# Exploring a minibinder's interface with a sulfur carrier protein

The target is the archaeal molybdopterin synthase sulfur carrier subunit.

Target sequence: MNSLQRNCVDKLPLQSIIMAEQDNSITVSVVAFGPLSEEIQRKQEIQLANPSTIKDLIDSMNLQKWLENGLTVAINGDRCDIEKVLSNNDEIALLPPVSGG

Starting binder sequence: QSLEEALESFFDFLVNRADYYSDEAADAFDNLFENYDFSFDEANELIDYFLLLYKIKRGDKKAIKKLRKKIKKSKSPELKNAAKNVLERFLASQ

Co-folded model of the target and the binder:
């Protein structure tokens, strides 16, 4: 009984670790449109700490220059600012800068 | 192929696919910008329609109202006609 109880507690950390990883991280899908797809994979899933913002996503992908040049970021169809907090399973579209000419 | 026909085919393709952000959709998006010259306002309008149709396909009824409002205000006949035709067909099929 006691050794089985101790083994159950020792084995449970794996499941607790898996659940804690899900609670401590989010996964978002990212699709790149236009010239950006020459620099990054067009479609990918990105795991981030929970919570993370669009800024955190951009930093993790090294896309700060694209953001400065007017990259549009849309979360689930909504254009968003860099402070927007991401949710698990968000669908992110990275759309090319729209130059004024 | 006319710009209006290309836009209508693109939007129709988007709303009828199971994976809205597919490789094929991204290719079609990129091909439009490679083959047609969009002004700043037209490119933003195209992107707005693209994002609103995404939300409409997912059941966002508020996005329907927003898209109709943008179509009504549009100064691009090709964009507005393409988006209107696709929206009407999609809603009729629901």
């Amino acid at each position: 009984m006691n050794s089985l109880q101790r083994n159950c507690v020792d084995k449970l950390p794996l499941q607790s670790i898996i659940m804690a990883e899900q609670d401590n991280s989010i996964t978002v899908s990212v699709v790149a449109f236009g010239p950006l797809s020459e620099e990054i994979q067009r479609k990918q899933e990105i795991q981030l700490a929970n919570p993370s913002t669009i800024k955190d996503l951009i930093d993790s992908m090294n896309l700060q220059k694209w953001l400065e040049n007017g990259l549009t970021v849309a979360i689930n169809g909504d254009r968003c600012d860099i402070e927007k907090v991401l949710s698990n399973n968000d669908e992110i579209a990275l759309l090319p800068p729209v130059s004024g000419g | 192929q006319s710009l209006e026909e290309a836009l209508e085919s693109f939007f129709d393709f988007l709303v009828n696919r199971a994976d809205y952000y597919s490789d094929e959709a991204a290719d079609a998006f990129d091909n439009l910008f490679e083959n047609y010259d969009f002004s700043f306002d037209e490119a933003n309008e195209l992107i707005d329609y693209f994002l609103l149709l995404y939300k409409i396909k997912r059941g966002d009824k508020k996005a329907i109202k927003k898209l109709r409002k943008k179509i009504k205000k549009s100064k691009s006949p090709e964009l507005k006609n393409a988006a209107k035709n696709v929206l009407e067909r999609f809603l009729a099929s629901q």

All structures and binding outcomes here are computational predictions, not measurements.

## Helix 2 beside the target's G34 and R42

The first trial is D30P/F50Y. Binder D30 hydrogen-bonds to the target's G34 backbone and forms a salt bridge with its R42, while binder F50 rests against target F33 and L95. Relative to the start, the pair sharply lowers predicted affinity. P30 only grazes G34, and Y50 keeps just F33. Proline removes the charge and may distort helix 2, though either swap could be responsible. The start remains the working design, which changes only when a trial improves on it.

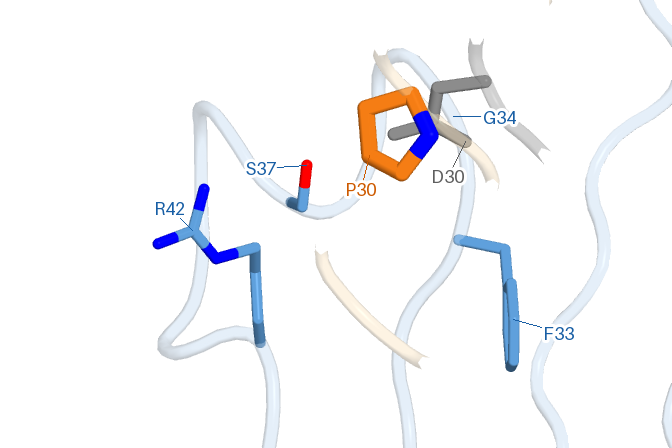
D30P near target F33, G34 and R42, with the old side chain gray, the new one orange and target residues blue. These views use one predicted model apiece and draw its polar contacts as dashes; the text counts only contacts that most of the models share.

D30A/R58V changes the same aspartate along with binder R58, which forms a salt bridge with target E91. This variant is predicted to perform far worse than the working design. A30 touches target G34 without the hydrogen bond, and V58 has no stable partner. Losing salt bridges on both helices is the likely cost.

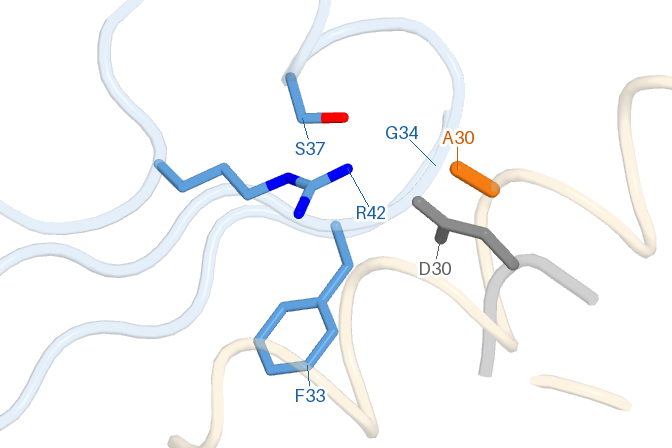
D30A beside target F33, G34, S37 and R42.

## The target's tail and hydrophobic strands

F40E replaces a binder phenylalanine in helix 3 that leans on target V98. The swap is a predicted improvement for binding and joins the working design. E40 lies against target S99 instead. A polar side chain may suit this spot by the target's tail better than an aromatic ring, although no new salt bridge explains the gain.

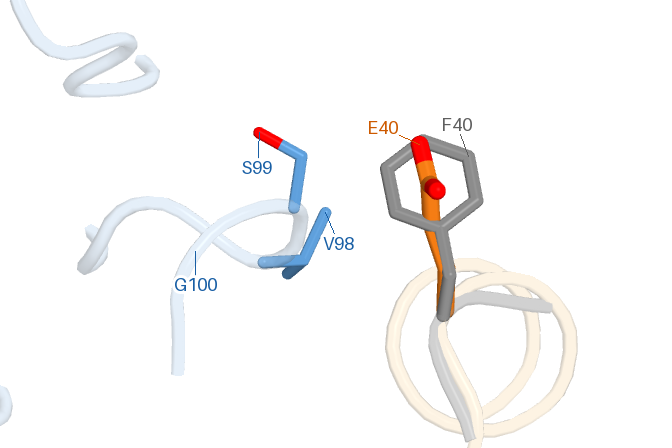
F40E beside target V98, S99 and G100.

F50W/L51M alters neighbors in helix 3: F50 touches target F33 and L95, and L51 touches target A74, G77 and L95. Modeling suggests that the pair greatly loosens binding. The binder can no longer be placed reliably, so its new contacts are unknown. Tryptophan may be too bulky here, but its effect cannot be separated from the methionine's.

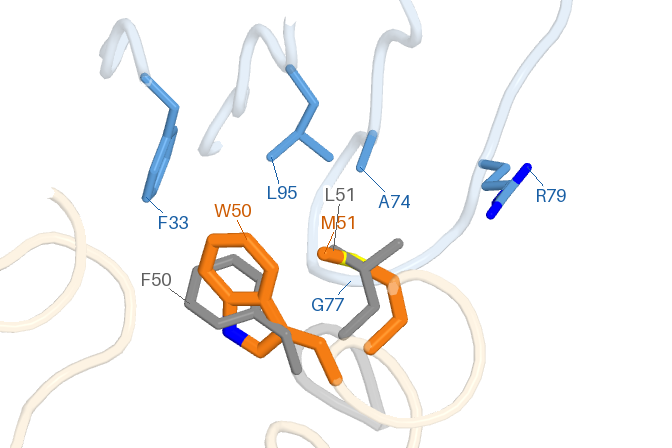
F50W/L51M with target F33, A74, G77, R79 and L95.

In F29V/N44F, the outgoing F29 covers target F33, L95 and P96, and N44 makes a backbone hydrogen bond to target R79. Computed affinity falls far below that of the working design. V29 reaches only F33, and F44 rests on R79 without the bond. Thinner hydrophobic cover and the lost polar contact may both contribute.

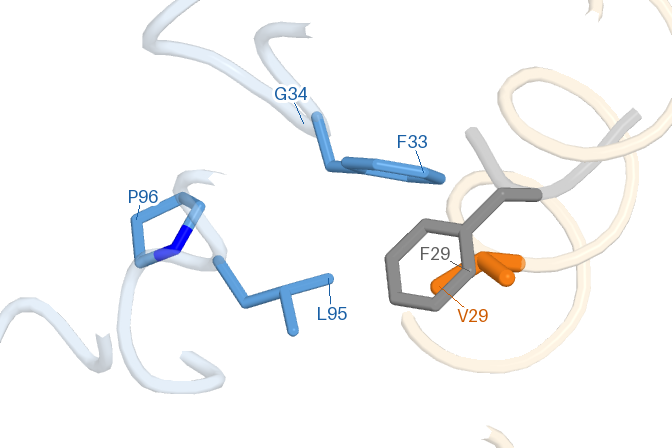
F29V among target F33, G34, L95 and P96.

## Polar contacts around the hydrophobic patch

F29V/D30A again replaces the ring over target F33, L95 and P96, now with the aspartate that holds target G34 and R42. The variant is predicted to perform worse than the working design. V29 keeps F33 and P96 but misses L95, while A30 merely touches G34. Small side chains probably leave too much unengaged, despite added binder contacts with target P96 and R79.

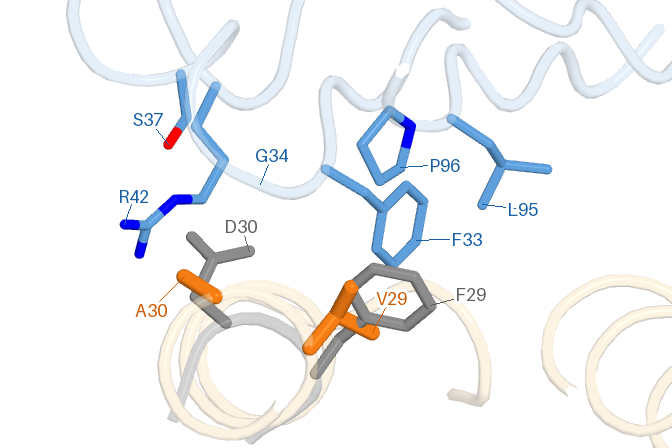
F29V/D30A with target F33, G34, R42, L95 and P96.

D30E/D48Y changes two binder aspartates: D30, bonded to target G34 and R42, and D48, paired with target R79. Together the swaps are a predicted setback for binding. E30 retains the R42 salt bridge but loses the G34 bond and approaches target E38, while Y48 makes no lasting contact. Repulsion between glutamates and the missing R79 bridge are both plausible causes.

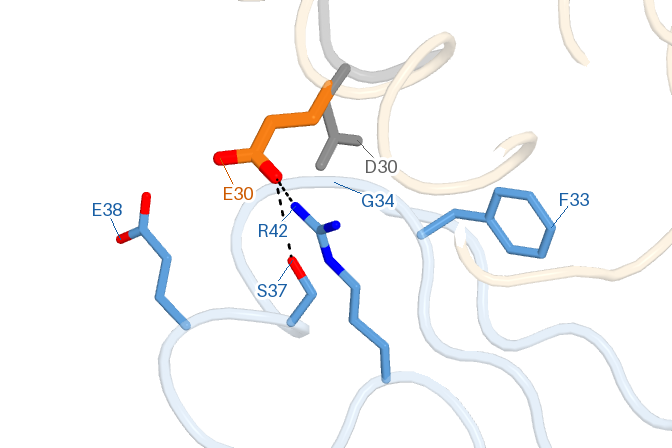
D30E near target G34, S37, E38 and R42.

A25M/D30S stays within helix 2, where A25 brushes target F33 and D30 engages target G34 and R42. The modeled complex suggests looser binding. M25 finds no steady partner, and S30 preserves the G34 hydrogen bond without the salt bridge. The hydrogen bond alone may be an incomplete substitute for aspartate, though methionine could share the blame.

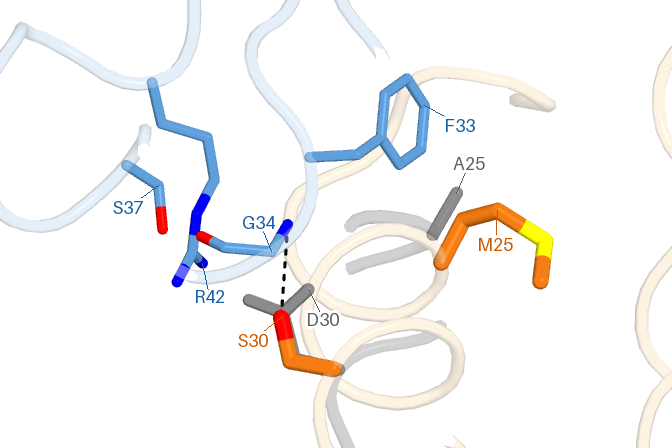
A25M/D30S beside target F33, G34, S37 and R42.

## Helix 3 beside the target's G77 loop and E91

Y54Q replaces a binder tyrosine that lies on target N76 and G77 and hydrogen-bonds to target E91. With the working design as the baseline, it lowers predicted affinity. Q54 holds none of these contacts. This lone swap suggests that the rigid ring matters, covering the loop while positioning its hydroxyl as a flexible amide cannot.

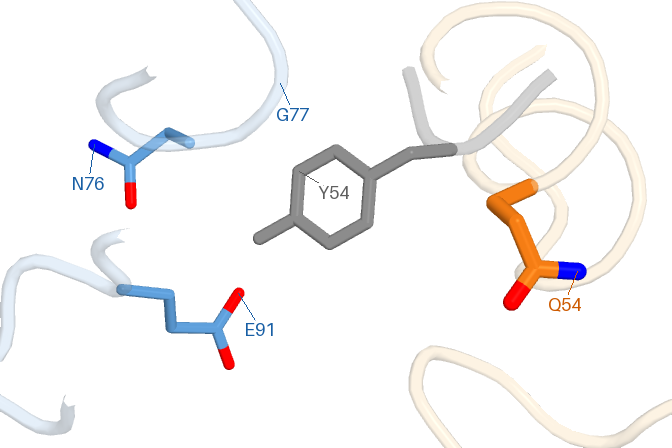
Y54Q beside target N76, G77 and E91.

In D23Y/K55Y, the original D23 skims target R42 and K43, while K55 touches target G77 and pairs with target D78. The variant performs far worse in the prediction. Y23 hydrogen-bonds to target E38 and Y55 to target E91, but the D78 bridge disappears, along with binder Y54's bond to E91 and binder L51's contact with target L95. The new interactions seem to displace more useful ones.

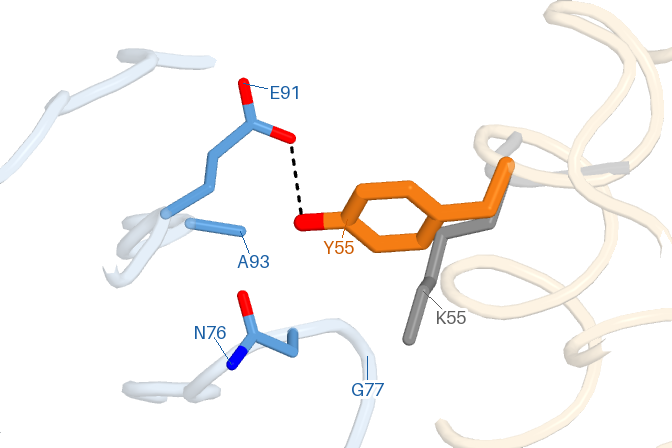
K55Y near target N76, G77, E91 and A93, with the old binder overlaid on the new pose.

D48Y/Y54Q combines swaps at the aspartate paired with target R79 and the tyrosine touching target N76, G77 and E91. It is a large predicted setback for binding. Neither new side chain engages the target consistently. Since the drop exceeds that of Y54Q alone, the D48 salt bridge probably has value of its own.

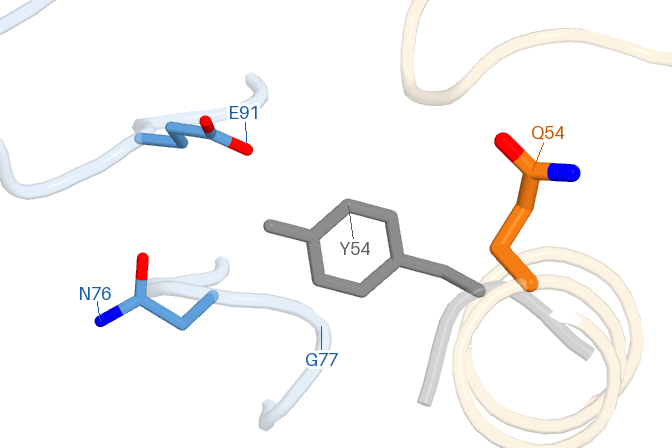
Y54Q, from the paired trial, with target N76, G77 and E91.

## Around the target's F33 and the interface rim

D19E/F50L changes a binder loop residue that just reaches target K43 and the ring on target F33 and L95. The modeled complex suggests tighter binding, and both swaps enter the working design. E19 forms a salt bridge with K43, L50 keeps the F33 contact, and binder D30 gains a hydrogen bond to target S37. Glutamate's reach, leucine's smaller size or both may help.

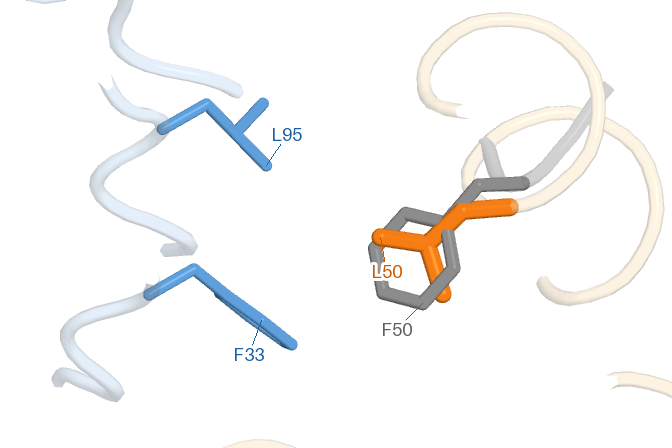
F50L beside target F33 and L95.

Next is D23Y/E40Q. Binder D23 now hydrogen-bonds to the target's K43 backbone, and E40 sits against target V98 and S99. The pair lowers computed affinity. Y23 rests on target R42 without that bond, while Q40 keeps its neighbors. The lost bond, or less negative charge facing a site with several basic residues, could explain the decline.

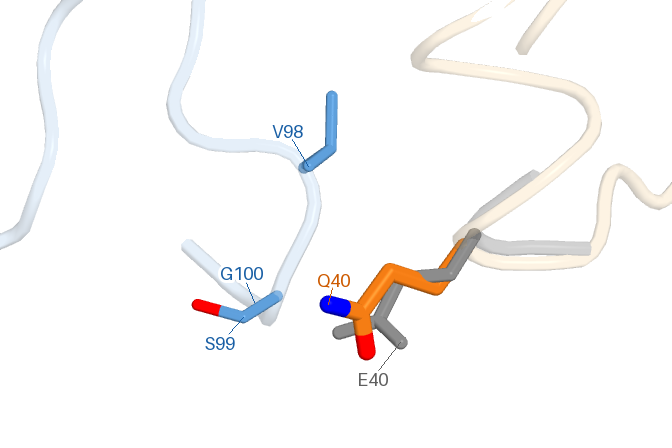
E40Q beside target V98, S99 and G100.

In A26G/L51Q, A26 starts against target F33 and R42, and L51 against target A74, G77, R79 and L95. The variant is expected to perform far worse than the working design. G26 trades its packing for a backbone hydrogen bond to R42, and Q51 makes only glancing contacts. Both swaps remove nonpolar surface, a likely cost, and glycine may also weaken helix 2.

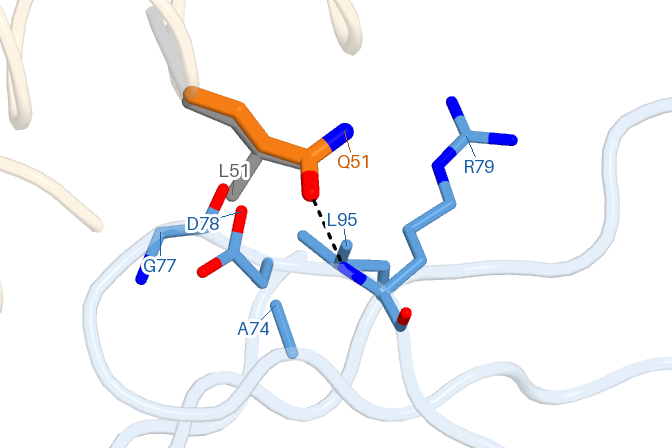
L51Q among target A74, G77, D78, R79 and L95.

E40Q/D48N turns two binder acids into amides, one beside target V98 and S99, the other paired with target R79. The change is a predicted setback for binding. Q40 keeps its contacts, N48 offers R79 only a hydrogen bond, and binder E19 loses its bridge to target K43. With shapes nearly unchanged, charge is the likely difference.

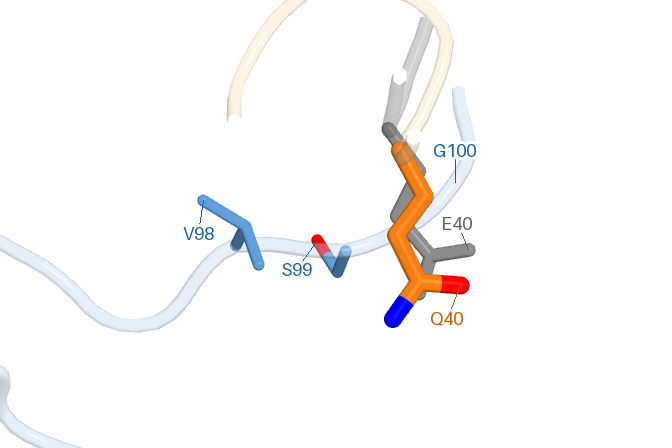
E40Q with target tail residues V98, S99 and G100.

F29W enlarges the binder ring that currently touches target F33 and P96. Modeling suggests much looser binding. W29 spreads over target G34, P35, L95 and P96 but leaves F33, and the binder shifts, breaking the links from its E19 and Y21 to target K43. Together with the valine trials, this points to a space best fitted by phenylalanine.

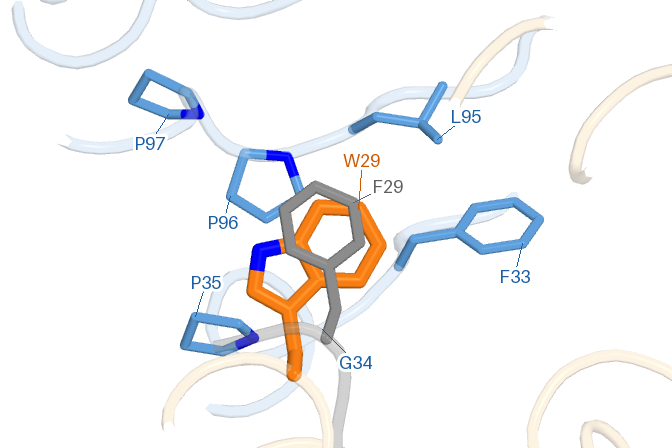
F29W near target F33, G34, P35, L95 and P96, with the old binder overlaid on the new pose.

A26V/R58K alters the alanine against target F33 and R42 and the arginine paired with target E91. It raises predicted affinity, and both swaps carry into the working design. V26 and K58 keep the same partners, while binder D23 gains a salt bridge and a backbone hydrogen bond to R42. Valine may fill the space more fully, but lysine's contribution cannot be separated out.

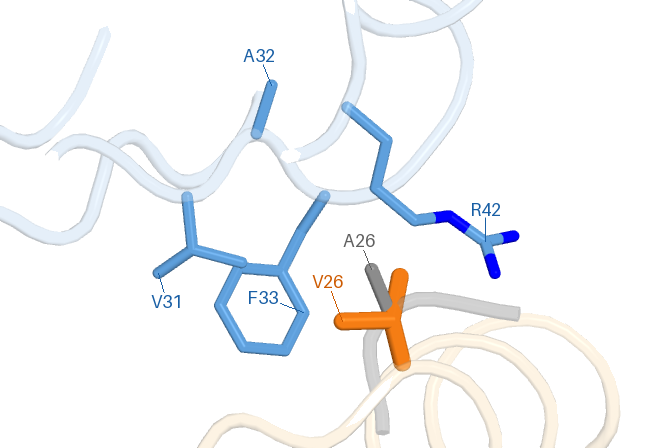
A26V beside target V31, A32, F33 and R42.

## The binder's loop and outlying positions

In Y21L/Y49L, the loop's Y21 covers target V31, F33 and A93 and makes a backbone hydrogen bond to target K43, whereas Y49 has no regular partner. The variant is predicted to perform far worse. L21 keeps all but A93, L49 stays unengaged, and binder E19 loses its K43 bridge. The ring at 21 may steady the loop, though an indirect effect of Y49L remains possible.

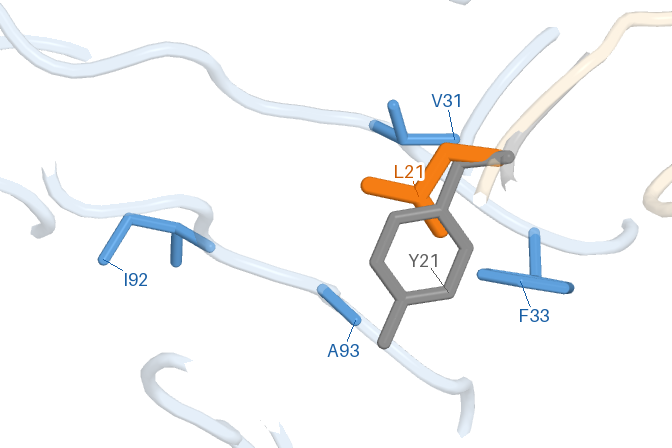
Y21L among target V31, F33, I92 and A93.

N16F/N31D changes asparagines in helices 1 and 2, neither in lasting contact with the target. The pair is about neutral for predicted binding and is not kept. F16 and D31 also stay off the interface, which probably explains why so little changes.

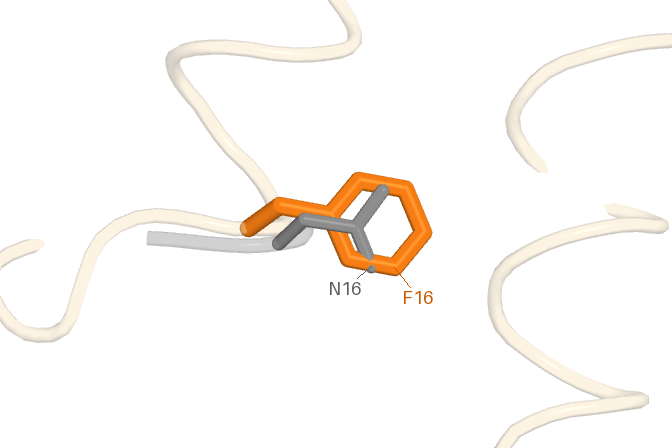
N16F, with no target residue near enough to draw.

## What the target wants from a binder

The best design carries D19E/A26V/F40E/F50L/R58K. It is predicted to bind far better than the start, with a confidently modeled interface.

Final binder sequence: QSLEEALESFFDFLVNRAEYYSDEAVDAFDNLFENYDFSEDEANELIDYLLLLYKIKKGDKKAIKKLRKKIKKSKSPELKNAAKNVLERFLASQ

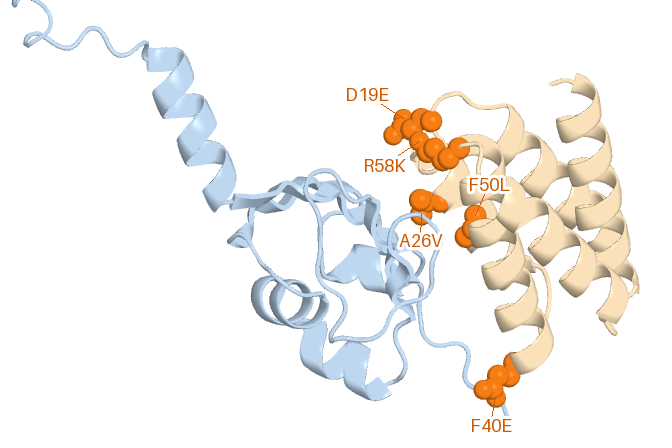
The final complex, with the target pale blue, the binder pale orange and side chains changed from the start as orange spheres.

The predictions favor closely fitted hydrophobic side chains over the target's strands. Binder Y21, V26, F29 and L50 surround target F33, binder I47 meets target L95, and binder L51 covers target A74 and G77. Beside them, binder Y54 supplies a ring for the target's loop and a hydroxyl for its E91. Single swaps support F29, Y54 and glutamate over phenylalanine at 40, while the other tested preferences rest on pairs.

Around this core, the predictions favor complementary charges: binder E19 for target K43, D23 and D27 for target R42, D48 for target R79, K55 for target D78, and K58 for target E91. Binder position 30 fares best as aspartate, bonded to the target's G34 backbone.

They argue against tryptophan at binder positions 29 or 50, shrinking the side chains at 21, 26 or 29, making 51 polar, and neutralizing the interface acids. Extra contacts from a large ring appear to be a poor trade when they displace established ones.